Mutating a nanobody against an HTH cro/C1-type domain protein

The target, an HTH cro/C1-type domain-containing protein from Bacillaceae, has this sequence: MSSKLTEFGRMTRKLRVEHDEYLKDMAGHLGVTPAYLSAVERGQRNAPYEWVGLLQIAYGLTHDVAERLKQALAESRAYAKLDISHLSAGDRRFMELIAERLQSFDEEER

The starting nanobody has this sequence: QVQLQESGGGLVQAGGSLRLSCAASGRTDGLPATGWFRQAPGKEREFVTAILVRDGKTNYADSVKGRFTISRDNAKNTAYLQMNSLKPEDTAVYYCAGIFKDEDDSGNYFSYWGQGTQVTVSS

Here is the predicted structure of the unmutated complex.
């Protein structure tokens, strides 16, 4: 099963193509592994907002582009933060198990 | 945590040069980037330049490209802003800022700021 890219992941891959860089190069700028970066791009892991600032510097982003990247990251984080506040304890445990299994499925890299 | 201290501001004639310094102290091992913002009277604070500690990549606002240069002395945990060919429109308070982990999920990734140093460029 191929994973869907988040909007953040689409933007970061576009940046790499535009700058003739690979996943490992961007991961190096961020100080993370390529596997972790790939997982964030597919919505399987969260990334902190400081990545936007680091990418802004590494790729020479204008303010407008950096703000779009920040919004895309915020949307990815909202999706990954399943709202379970209205669920029973049993339902929360079930959703946590589902989230854990979804995290184990994707290994796609660019 | 991290403290940032600017120095080097002052009064300079148009066409002149100044060099600003930003010394970082405290837990600097978690400070992956340092940069400069500026704020002129009646205007919003704007990005000037920043540098990644890890690999030295830099970004410059269009208004300062070719005139300003950011650099870093890693041994001193200090970033420098060399400002050349200064213009009256460069007059502002210049703030050193640092990117640190956004543990509050606030979205404000430039989370450490110095007190600011005044740069005044006279014609």

The site is largely helical. The nanobody's CDR2 lies against the target's His29, Leu54, Ile57 and Ala58, with CDR1 also touching Leu54. CDR3 covers the target's Tyr49, Glu50 and Gly53 and reaches Lys70, Arg77 and Lys81. Residues are numbered sequentially along each chain, without an antibody numbering scheme.

All structures and binding outcomes here are computed predictions, not measurements. Mutations are always in the nanobody, and each mutant is compared with the template, the best design so far.

The first mutant combines Asp55Asn and Asp105Asn. Asp55 hydrogen bonds to the target's His29, and Asp105 forms salt bridges with its Arg77 and Lys81. The pair is predicted to impair binding. Asn55 keeps its bond, while Asn105 rests on the target's Tyr49 and hydrogen bonds to Arg77. Losing the salt bridges is a plausible cause, although the mutations are not separated here.

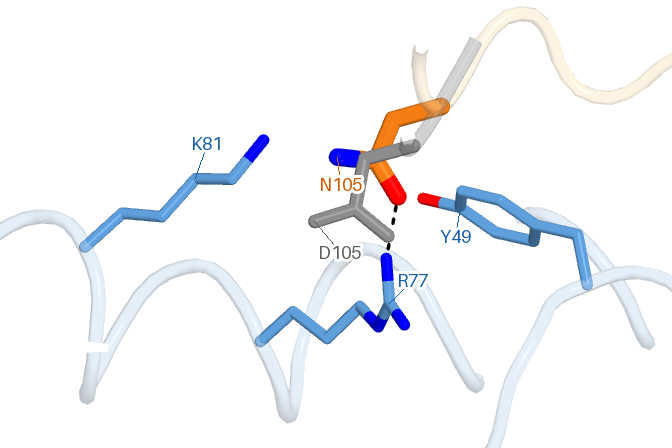
Asp105Asn beside the target's Tyr49, Arg77 and Lys81, with the old side chain gray, the new one orange and target residues blue. Throughout, dashed lines are the polar contacts of just the one model drawn; only those that persist from model to model count as bonds in the text.

Ser106Pro changes a CDR3 residue with no steady hold on the target. The calculation strongly disfavors it. Pro106 meets the target's Tyr49, but the nanobody's Asn59 loses its hydrogen bond to the Gln56 backbone and its contact with Gly60. Proline restricts the backbone, which may not suit this version of the loop.

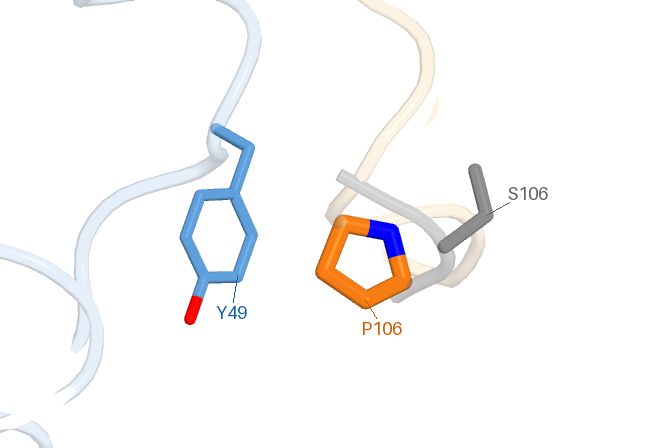
Ser106Pro with the target's Tyr49.

Asn59Phe, Ile99Trp and Tyr109Asp come together. Asn59 touches the target's Gln56, Ile57 and Gly60; Ile99 lies on its Glu50, Gly53 and Leu54; and Tyr109 spans its Tyr49, Glu50, Val52, Gly53 and Gln56. This mutant is expected to be a much weaker binder. It docks differently, with the new aromatic rings around the target's Ile98 and Asp109 only grazing Ala80. The original site may lack room for those rings.

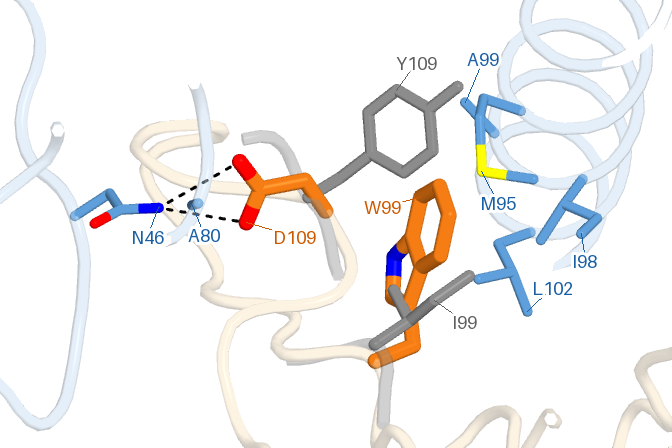
Tyr109Asp and Ile99Trp near the target's Ala80, Ile98, Ala99 and Leu102, with the template superposed on the mutant's pose.

Leu52Lys and Phe100His replace a leucine nestled against the target's Leu54, Ile57 and Ala58 and a phenylalanine that brushes its Glu50. Predicted binding falls sharply, and no reliable complex emerges. Placing a charge on a hydrophobic patch is one likely problem.

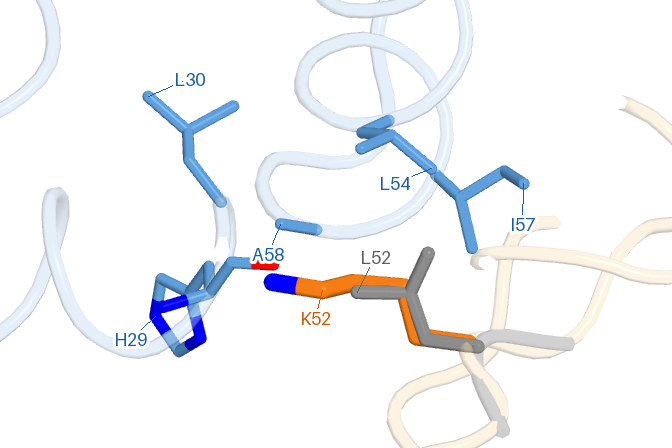
Leu52Lys overlaid on the template's pose, near the target's His29, Leu54, Ile57 and Ala58.

Ile51Arg, Arg54Lys and Asn59Pro all fall in CDR2. Ile51 hardly reaches the target's Ile57, Arg54 bonds to its Gly28 backbone and touches Gly31, and Asn59 bonds to its Gln56 backbone. The combination is heavily disfavored by the calculation and cannot be placed with confidence. Arginine or proline could disturb the loop's supporting strands, but no single cause can be assigned.

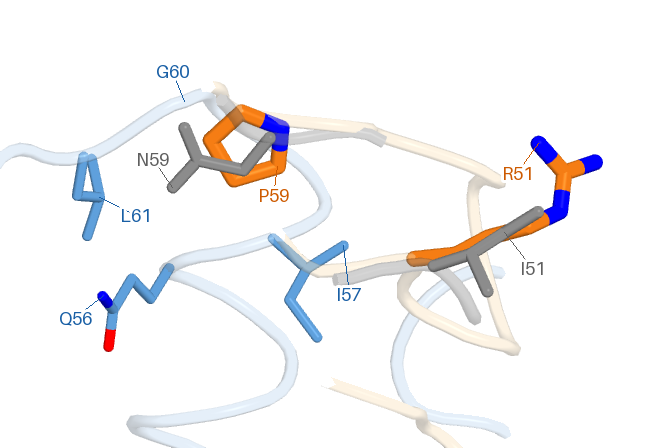
Asn59Pro and Ile51Arg overlaid on the template's pose, near the target's Gln56, Ile57 and Gly60.

Glu103Tyr alters a residue without a lasting target contact. It is predicted to impair binding greatly. Tyr103 settles on the target's Tyr49 and Glu50, while the nanobody's Tyr109 leaves Tyr49 and CDR2 loses contacts with the target's His29 and Gly60. The added ring seems to come at the expense of existing packing.

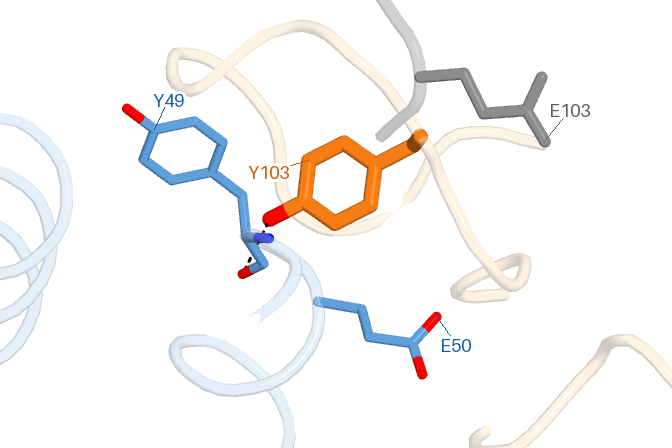
Glu103Tyr beside the target's Tyr49 and Glu50, with the template superposed on the mutant's pose.

Leu52Glu, Arg54Lys and Lys57Arg change the leucine on the hydrophobic patch, the arginine beside the target's Gly28, and a lysine lying on its His29 and Ala58. A far weaker binder is expected, and the docking is uncertain. Glutamate at 52 is the natural suspect, since burying a carboxylate is costly.

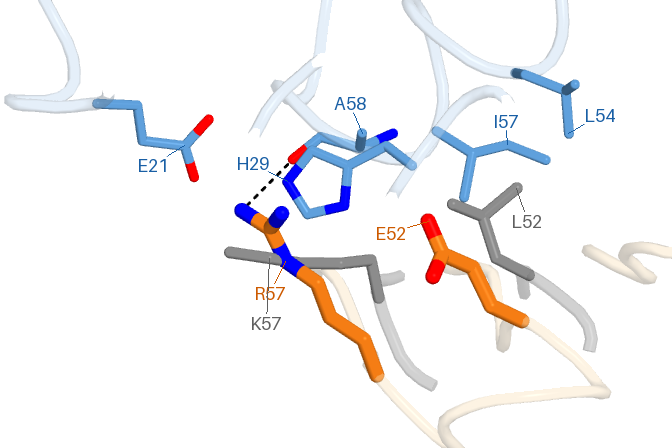
Lys57Arg and Leu52Glu with the target's Glu21, His29, Leu54, Ile57 and Ala58.

Ile99Val, Lys101Asn and Gly107Met affect CDR3. Ile99 covers the target's Gly53 and Leu54, Lys101 leans on its Glu50, and the Gly107 backbone bonds to its Lys70. The calculation strongly disfavors the set and finds no convincing arrangement. Reduced packing, a lost positive charge or reduced backbone freedom could each contribute.

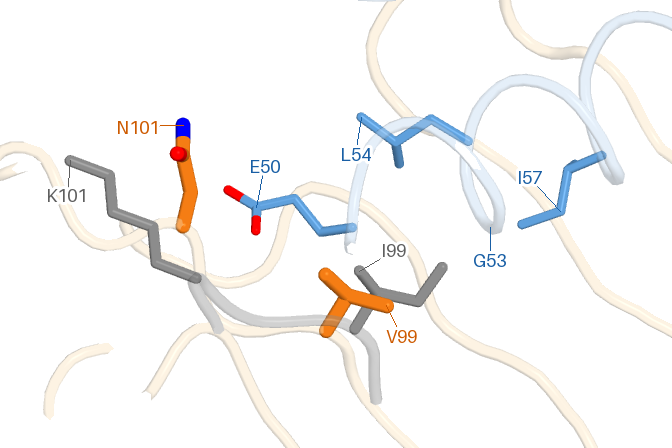
Ile99Val and Lys101Asn overlaid on the template's pose, near the target's Glu50, Gly53 and Leu54.

Pro32Ala, Asp102Gly and Tyr109Pro replace a proline touching the target's Leu54, an aspartate whose backbone bonds to its Glu50, and the tyrosine spread across its Tyr49 to Gln56. Together they are predicted to improve binding, and this mutant becomes the template. Ala32 and Gly102 preserve the old contacts, while Pro109 touches only the target's Gly53. The nanobody's Ser106 gains a backbone bond to Lys70, its Leu52 exchanges Ala58 for His29, and its Asn59 retains only Ile57. Removing a negative charge near Glu50 or reshaping CDR3 may help, but the credit belongs to the group.

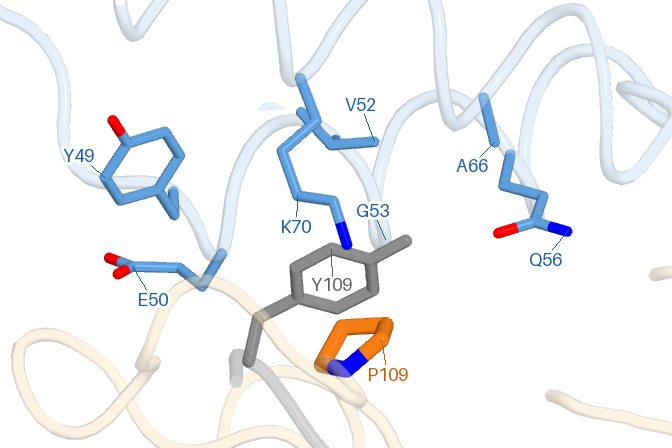
Tyr109Pro with the target's Tyr49, Glu50, Val52, Gly53 and Gln56.

Leu52Arg changes the leucine alone, now seated against the target's His29, Leu54 and Ile57. Binding is predicted to suffer badly, with no trustworthy pose. As with lysine and glutamate, a charged side chain appears ill suited to this patch.

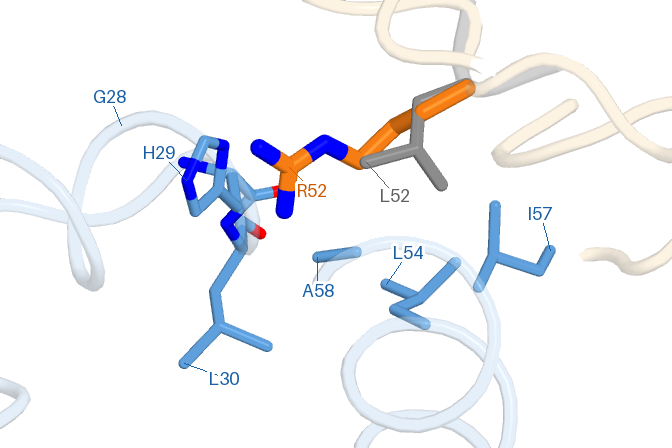
Leu52Arg overlaid on the template's pose, near the target's His29, Leu54 and Ile57.

Leu52Phe puts an aromatic ring in place of the same contacts. This mutant is expected to be a much weaker binder, and its placement is unresolved. Hydrophobicity alone seems insufficient, so leucine's size and shape probably matter too.

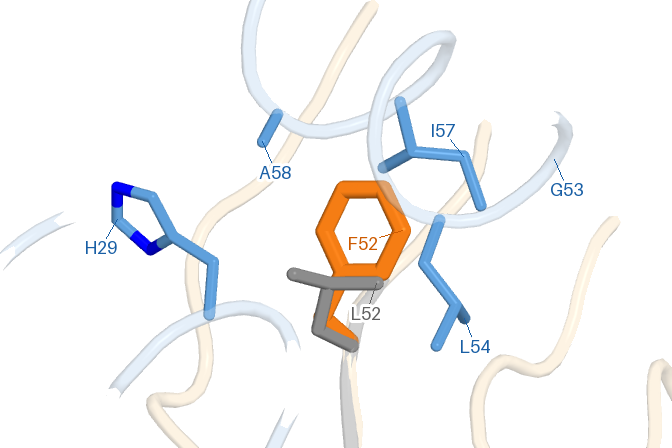
Leu52Phe overlaid on the template's pose, near the target's His29, Leu54 and Ile57.

Ser106Gln replaces the serine whose backbone now bonds to the target's Lys70. Predicted binding is essentially unchanged, so the template stays. Gln106 keeps that bond and adds contact with the target's Tyr49, which by itself apparently offers little.

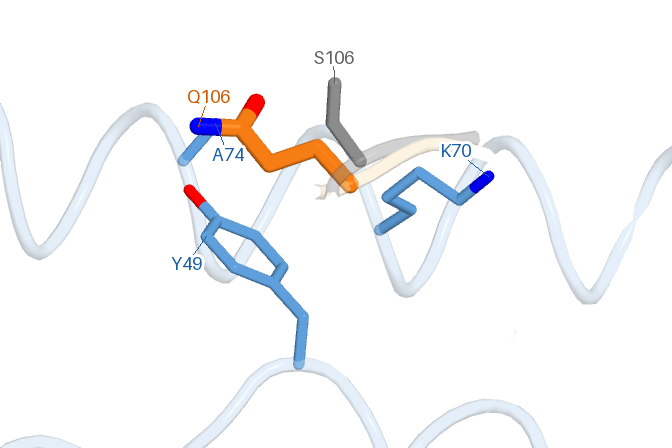
Ser106Gln with the target's Tyr49 and Lys70.

Asn59Val changes a residue resting on the target's Ile57. The calculation disfavors it by a wide margin. Val59 still touches Ile57, and the nanobody's Leu52 regains Ala58, but its distant Ser106 loses the bond to Lys70. A subtle shift of the whole nanobody is possible; the local contacts do not explain the result.

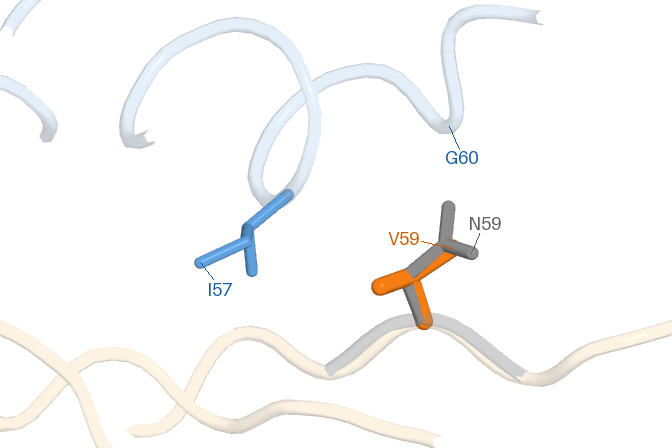
Asn59Val beside the target's Ile57 and Gly60, with the template superposed on the mutant's pose.

Gly102Lys and Asp104Asn both act near the target's Glu50, which bonds to the Gly102 backbone and lies close to the like charge of Asp104. The pair is predicted to impair binding severely. Lys102 keeps the backbone bond, Asn104 only skims the target's Tyr49, and Ser106 again loses its bond to Lys70. Better charge complementarity on paper may be outweighed by a change in loop shape.

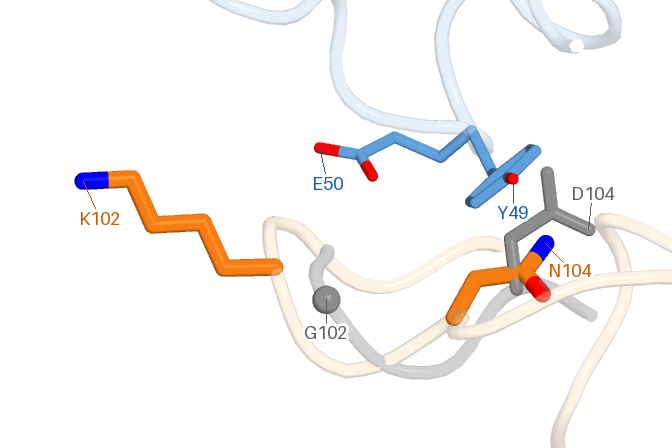
Asp104Asn and Gly102Lys with the target's Tyr49 and Glu50.

Ser106Pro returns, this time replacing a serine bonded through its backbone to the target's Lys70. It is favored by the calculation and joins the template. Pro106 keeps the bond and lies against the target's Tyr49, although the nanobody's Gly107 releases Lys70. The same mutation fared badly in the starting design, so the intervening changes at 32, 102 and 109 may have created a loop shape that proline can stabilize.

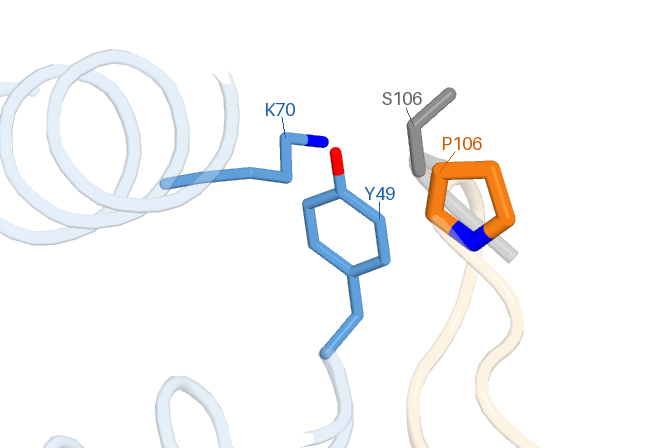
Ser106Pro with the target's Tyr49 and Lys70.

Lys57Arg replaces a lysine that touches the target's His29 and Ala58 and, in this template, forms a salt bridge with its Glu21. The calculation is indifferent, and lysine stays. Arg57 retains these contacts and adds hydrogen bonds to His29 and the Ala58 backbone. Such bonds may simply replace bonds to water.

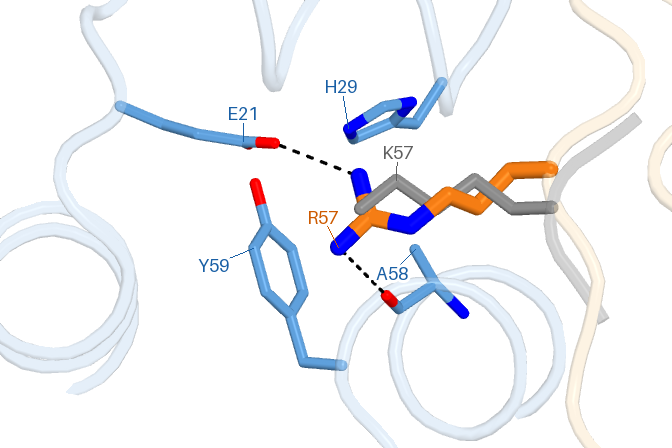
Lys57Arg with the target's Glu21, His29 and Ala58.

Ile51Leu, Gly102Leu and Pro106Ser change a residue at the fringe of the target's Ile57, the glycine bonded to its Glu50, and the proline on its Tyr49. A far weaker binder is expected, with no dependable model of the complex. Reverting 106 probably costs something, and leucine at 102 may crowd the loop, but their shares are unknown.

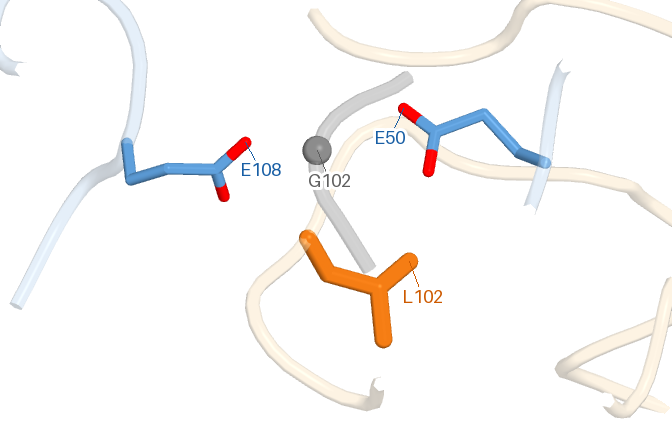
Gly102Leu with the target's Glu50 and Glu108.

Asp55Asn alone changes the aspartate bonded to the target's His29. It is predicted to leave binding about the same and is not retained. Asn55 preserves the bond, so the charge seems dispensable. This points toward Asp105Asn as the cost in the first mutant, though the template differs.

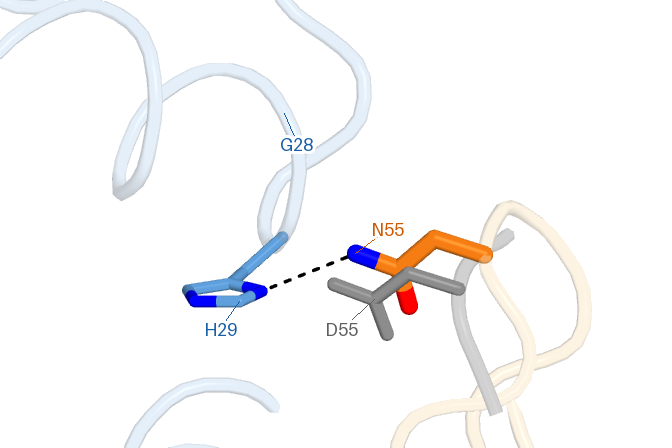
Asp55Asn with the target's Gly28 and His29.

Arg54Val and Phe100Val shorten two peripheral residues: Arg54 now only grazes the target's Gly28 and Gly31, and Phe100 its Glu50. The pair is predicted to improve binding and is kept. Val54 sits against the target's His29, while Val100 remains marginal. A compact contact replacing a loosely held arginine could explain the gain, but neither mutation is tested alone.

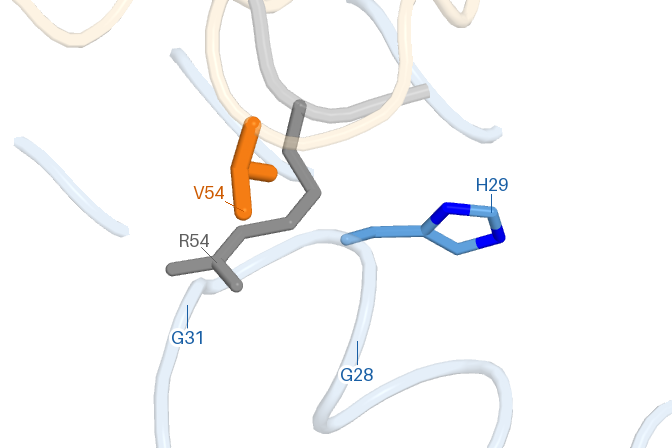
Arg54Val with the target's Gly28, His29 and Gly31.

The best design carries Pro32Ala, Arg54Val, Phe100Val, Asp102Gly, Ser106Pro and Tyr109Pro. It has a confidently modelled interface and is expected to be a much stronger binder than the start. Its sequence is: QVQLQESGGGLVQAGGSLRLSCAASGRTDGLAATGWFRQAPGKEREFVTAILVVDGKTNYADSVKGRFTISRDNAKNTAYLQMNSLKPEDTAVYYCAGIVKGEDDPGNPFSYWGQGTQVTVSS

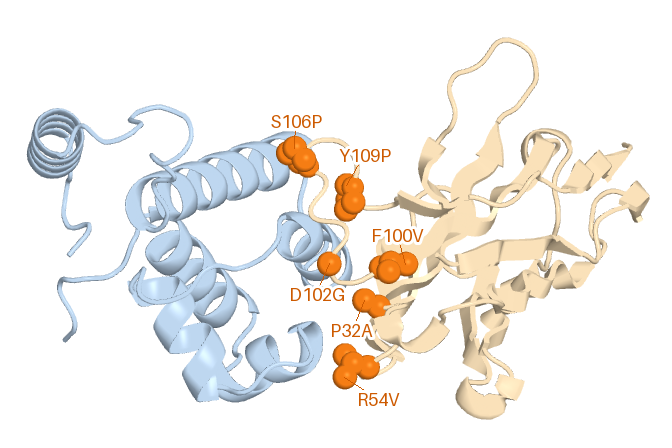
The final complex, with the target pale blue, the nanobody pale orange and side chains that differ from the start as orange spheres.

For this target, the predictions favor compact, mostly aliphatic side chains over Gly53, Leu54 and Ile57, supplied by the nanobody's Ala32, Ala50, Leu52, Ile99 and Pro109. Asn59 is preferred beside the target's Ile57. Around the target's His29, they favor a design with valine at nanobody position 54, and accept aspartate or asparagine at 55 and lysine or arginine at 57.

In CDR3, they favor backbone hydrogen bonds from Gly102 to the target's Glu50 and from Pro106 to its Lys70, with proline paying off only in the remodelled loop. The nanobody's Asp104 is worth keeping despite the nearby like charge: in the final model it bonds to the target's Tyr49 and Glu50 and forms a salt bridge with Arg77. The predictions argue against charged or aromatic residues at nanobody position 52, valine at 59 and tyrosine at 103, and, less certainly, bulky residues at 99 and 102.